A phenylalanine near the start of the target, a bacterial RNase H type-1 domain-containing protein, offered its aromatic ring to a helical minibinder of 63 residues. Structures and outcomes alike were computed predictions, with nothing measured in a laboratory.

Target sequence: MNYSVFRHMEKIVIYSDGGSRGNPGPAALGVYIETLDKSYGEYLGEKTNNEAEYAAIVFGLKKIKSLIGKAKAKQAAVECRMDSELACKQLNHEYKIENEKLQPLFLEVWNLTLDFAHVKFVHVRRELNTVADACANQAMDRAAQRQGLF

Starting binder: MSEEEEEEEFFELLSRYLRWYDKNKGGKNPTPEIKELQEKLAKMAGESVEEFLKAVEEWFKEQ

Predicted starting complex, target first:
Amino acid sequence: MNYSVFRHMEKIVIYSDGGSRGNPGPAALGVYIETLDKSYGEYLGEKTNNEAEYAAIVFGLKKIKSLIGKAKAKQAAVECRMDSELACKQLNHEYKIENEKLQPLFLEVWNLTLDFAHVKFVHVRRELNTVADACANQAMDRAAQRQGLF
Amino acid sequence: MSEEEEEEEFFELLSRYLRWYDKNKGGKNPTPEIKELQEKLAKMAGESVEEFLKAVEEWFKEQ
């Protein structure tokens, strides 16, 4: 393992997923912070799939900072895992971000990464992202029930 | 400078270096400014520059 330089740097693994029913359509995010064993889901209203994917990443980074505090965040290395190849490649500077709706979300992610020692974006297969996916679906189902209740 | 202030400065500089390293294909072709940063970080960590550079390389291989 790395010597004294990195012995105090905490590694945090987080999974994110976002999706909509319709594109655009009712959307939700799901987040699983594996290292802290915390999971979250939130309804987003009307969004595209890609907007929901980015919103999940923003939510996850904000939540880590909230949970561990500003000082510890600056000493943490975060690995963000997602099953969106598009978002992952955009965040790794391999794809342009021409969609105007994604640009402010990308900038928000960019600003949030500066609150940490390092942030890595990793594409994972859908089968490895099941907890975050479940959280997003649960948030969507809860929102559908509330809309059915007048 | 207190130990807390030194630690904050170290991680601020370290985060800048790690972002540069990641973006520049594992630390290739450092500018003079980056070389100065490497030296400062190594000194703050109590390591030689060679030890520091090796630690960064190994850390990224484990990620």

That ring, target F6, met binder residues L18, A55, V56 and W59. Below, residues belong to the binder unless marked as the target's. Each candidate was made from the best design so far, called the current lead.

## Candidate 1: position 12

E to K at position 12 replaced a helix 1 glutamate that formed a salt bridge with target K74. There was reason to expect weaker binding, and the starting design stayed. No reliable pose emerged, but turning attraction into repulsion was a likely cause.

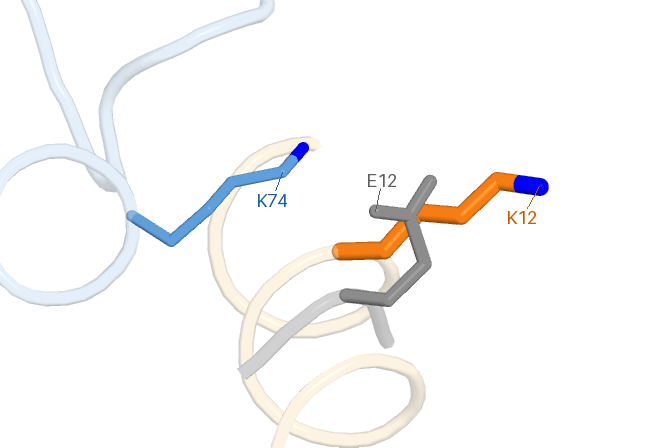
E to K at position 12 beside target K74, with the old side chain gray, the new one orange and the target's residues blue. The close-ups each come from a single predicted structure, whose polar contacts are dashed; a bond that most other predictions lack is treated as absent in the text.

## Candidate 2: position 47

E to Y at position 47 changed a loop residue hydrogen-bonded to target S4. The result was a predicted looser binder than the current lead, and it was dropped. Its placement was too uncertain to show why.

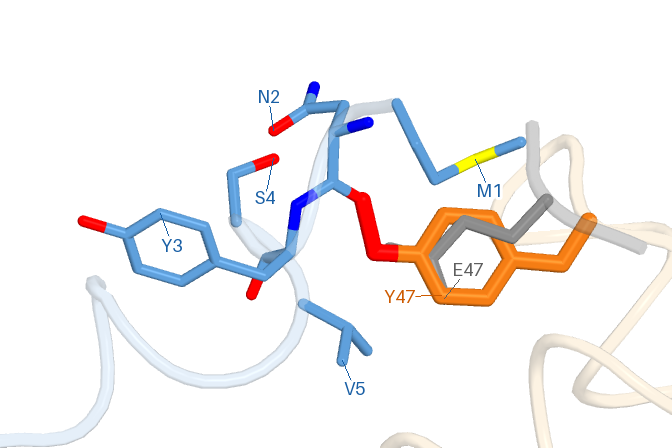
E to Y at position 47, with target M1 through V5.

## Candidate 3: position 63

Q to R at position 63 altered the terminal residue, which grazed target K11 and K120. The prediction was a regression, so glutamine stayed. The pose was unresolved, though positive charge near these lysines may have been unwelcome.

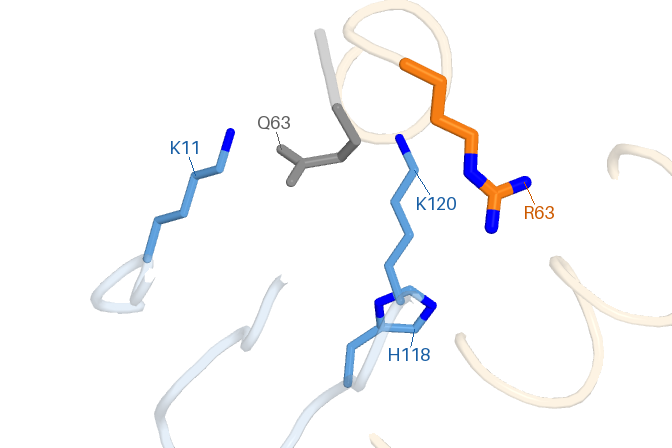
Q to R at position 63, laid onto the earlier pose, with target K11, H118 and K120.

## Candidate 4: position 11

F to W at position 11 enlarged a helix 1 ring resting against target Q75. Predicted recognition of the target was better, and this became the current lead. W11 reached target V5, M9 and A117 as well as Q75, while F10 gained target M1 and E47 lost its hydrogen bond. The broader indole probably covered this largely nonpolar patch more fully.

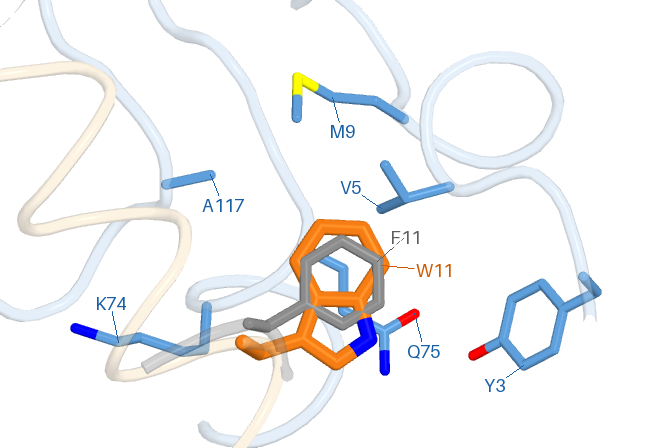
F to W at position 11, with target V5, M9, Q75 and A117.

## Candidate 5: positions 6, 7, 12 and 47

E to D at positions 6, 7 and 47 came with E to K at position 12. E6 had no steady partner, E7 and E47 brushed target Q75 and S4 respectively, and E12 paired with target K74. Binding was expected to decrease, and none was kept. The new residues made no lasting contacts, and F10 left target M1. The broken salt bridge was a plausible contributor, given candidate 1.

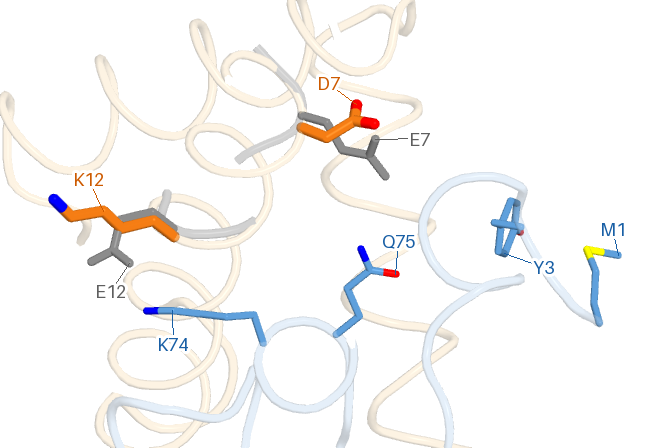
E to D at position 7 and E to K at position 12, with target K74 and Q75.

## Candidate 6: position 14

L to D at position 14 replaced a helix 1 leucine lying against target V5. The modelled interface weakened greatly, so leucine stayed. No dependable pose was found, but burying a carboxylate among nonpolar groups was probably costly.

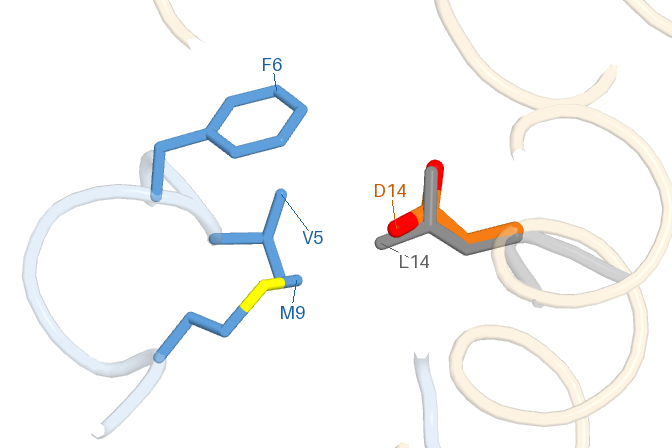
L to D at position 14, laid onto the earlier pose, with target V5, F6 and M9.

## Candidate 7: position 55

A to T at position 55 changed a helix 3 alanine that sat against target F6. There was reason to expect much weaker binding, and the substitution was discarded. The pose was uncertain; threonine's branched, polar side chain may have crowded the ring or strained the helix.

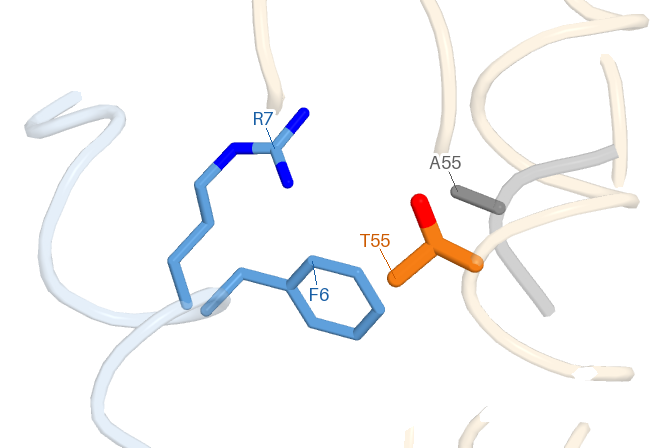
A to T at position 55, with target F6 and R7.

## Candidate 8: position 45

A to L at position 45 lengthened a helix 2 residue that skimmed target M1, N2 and Y3. This gave a predicted tighter binder, which became the current lead. L45 settled against target V5, although F10 lost target M1. Leucine's reach likely extended the hydrophobic cover around that valine.

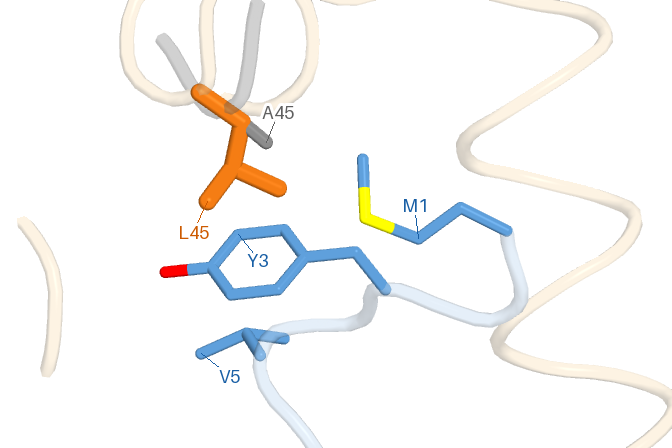
A to L at position 45, with target M1, Y3 and V5.

## Candidate 9: positions 14, 19, 22 and 55

This candidate combined L to A at position 14, R to E at 19, D to S at 22 and A to E at 55. L14 had grazed target M9, R19 lay against target L114 near K74, D22 hydrogen-bonded to target H118, and A55 met target F6. The prediction was a large regression, and the set was dropped. With no trustworthy pose, lost packing, a lost hydrogen bond and buried charge all remained possible causes.

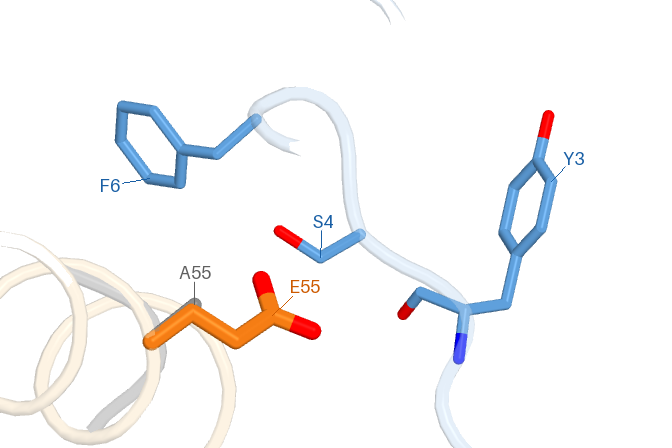
A to E at position 55, laid onto the earlier pose, with target Y3, S4 and F6.

## Candidate 10: position 6

E to R at position 6 reversed a helix 1 charge with no steady target partner. Predicted recognition was about the same, and the current lead stood. Arginine found no partner either, which probably explained the indifference.

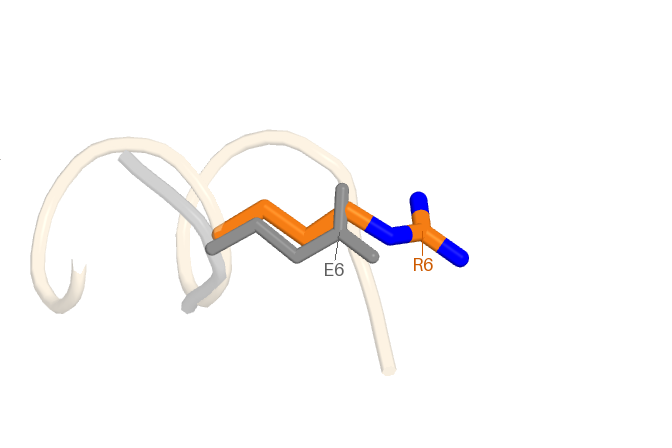
E to R at position 6, with no target residue close enough to draw.

## Candidate 11: positions 10, 18, 45 and 63

F to V at position 10 came with L to A at 18, L to G at 45 and Q to L at 63. F10 and L45 had touched target V5, L18 lay against target F6 and H118, and Q63 brushed target K11 and K120. Binding was expected to fall sharply, and nothing was carried forward. The binder could not be placed reliably. Trimming hydrophobic side chains plausibly hollowed the interface, though no substitution was isolated.

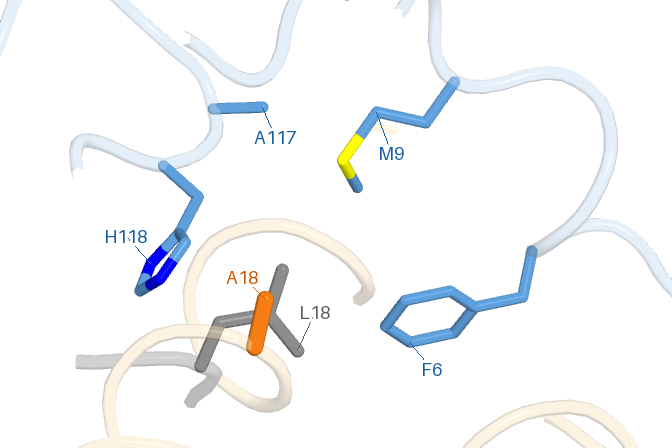
L to A at position 18, with target F6, M9, A117 and H118.

## Candidate 12: position 35

K to E at position 35 changed a helix 2 residue without lasting target contact. The modelled interface held about level, and the current lead stayed. E35 also remained unengaged. L45 lost its contact with target V5, suggesting that this contact was not indispensable.

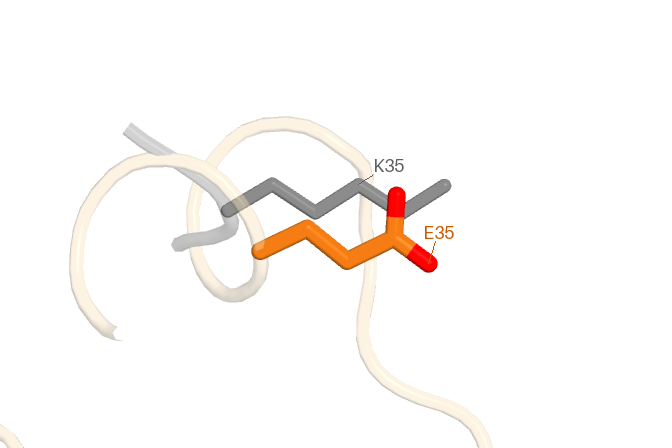
K to E at position 35, with no target residue near enough to draw.

## Candidate 13: positions 6, 25, 41 and 62

E to R at position 6 joined K to P at loop position 25, L to I at 41 in helix 2 and E to S at 62 in helix 3. Only E62 had reached the target, lightly, at its K11. There was reason to expect stronger binding, and all four entered the current lead. None of the new residues steadily touched the target, so contacts did not explain the gain. R6 alone had made little difference.

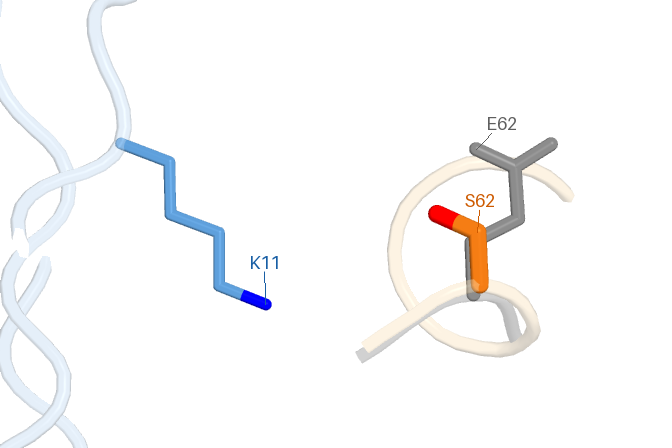
E to S at position 62, with target K11.

## Candidate 14: position 23

K to F at position 23 replaced a helix 1 lysine that skimmed target H93 and W110. The outcome was a predicted tighter binder, adopted as the current lead. F23 rested against target H93, whose flat ring probably suited an aromatic neighbor better than a flexible, charged one.

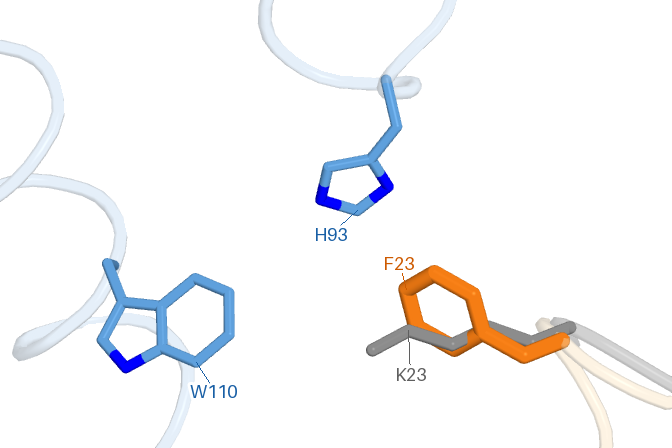
K to F at position 23, with target H93 and W110.

## Candidate 15: position 14

L to S at position 14 exchanged the leucine against target V5 for a small polar residue. A large regression was predicted, and leucine was retained. S14 made no steady contact, and A55 lost target F6. Together with the aspartate result, this suggested a need for nonpolar bulk here.

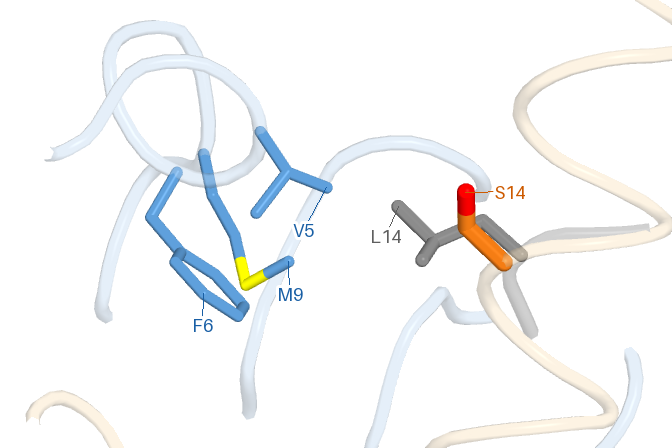
L to S at position 14, with target V5, F6 and M9.

## Candidate 16: position 11

W to V at position 11 replaced the ring spanning target V5, M9, Q75 and A117. Predicted recognition was far poorer, so tryptophan stayed. The binder shifted: V11 met target H8, M9 and Q75, and E7 and F10 also engaged target H8. E7 lost its hydrogen bond to target Q75, while E12 and S15 lost their polar links to target K74. A large ring apparently held helix 1 in register.

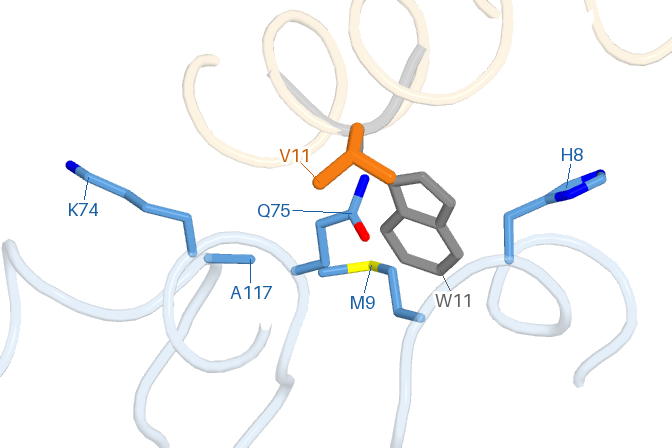
W to V at position 11, with the old binder laid onto the new pose beside target H8, M9, K74, Q75 and A117.

## Candidate 17: position 19

R to L at position 19 changed a helix 1 arginine lying against target L114, close to the like charge of target K74. Binding was expected to decrease, and arginine was kept. L19 only grazed target W110 and L114, although F23 gained contact with target W110. Arginine's long reach may have outweighed any repulsion.

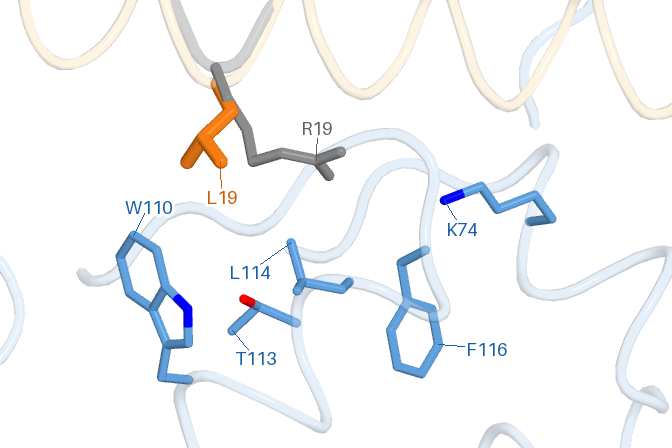
R to L at position 19, with target K74, W110 and L114.

## Candidate 18: position 18

L to N at position 18 put an amide where helix 1 met target F6 and H118. The modelled interface weakened greatly, and the substitution was rejected. N18 instead hydrogen-bonded to the backbone of target A117. S15 traded target K74 for the backbone of target F116, D22 lost its packing against target H118, and E12 and R19 gained packing against target K74 and W110 respectively. These new contacts seemingly could not replace leucine's hydrophobic fit.

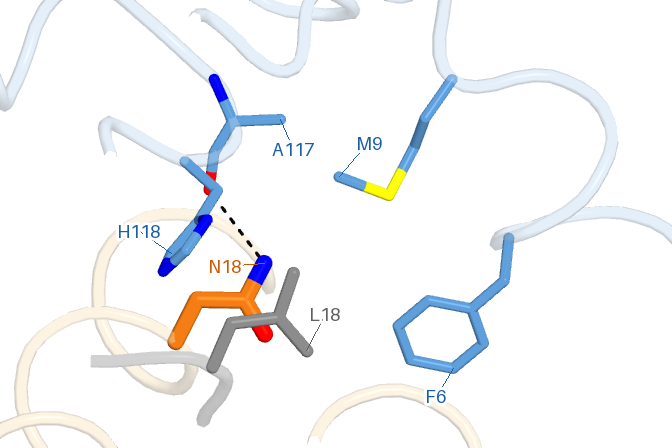
L to N at position 18, with target F6, M9, A117 and H118.

## The resulting design

Candidate 14 was the best overall, with a confidently modelled interface and a predicted large gain over the start. It carried R6, W11, F23, P25, I41, L45 and S62.

Final binder: MSEEEREEEFWELLSRYLRWYDFNPGGKNPTPEIKELQEKIAKMLGESVEEFLKAVEEWFKSQ

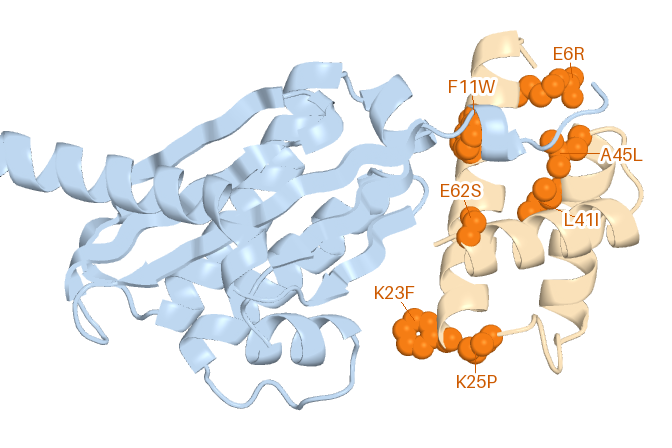
The final complex, with the target pale blue, the binder pale orange and side chains that differ from the start as orange spheres.

The predictions favored a hydrophobic center over target V5, F6 and M9: tryptophan at binder position 11, leucines at 14, 18 and 45, and a small alanine at 55. F10, V56, W59 and F60 completed the nonpolar face, though none was tested alone. Around that center, they favored an aromatic ring at 23 for target H93, an acid at 12 for target K74 and arginine's length at 19 for target L114. E7, S15 and D22 supplied modelled hydrogen bonds to target Q75, K74 and H118 respectively, of unproven individual worth.

The changes to avoid, by these predictions, were polar residues at 14 or 18, a small residue at 11, added polar bulk at 55, tyrosine at 47, and positive charge at 12 or 63 beside the target's lysines.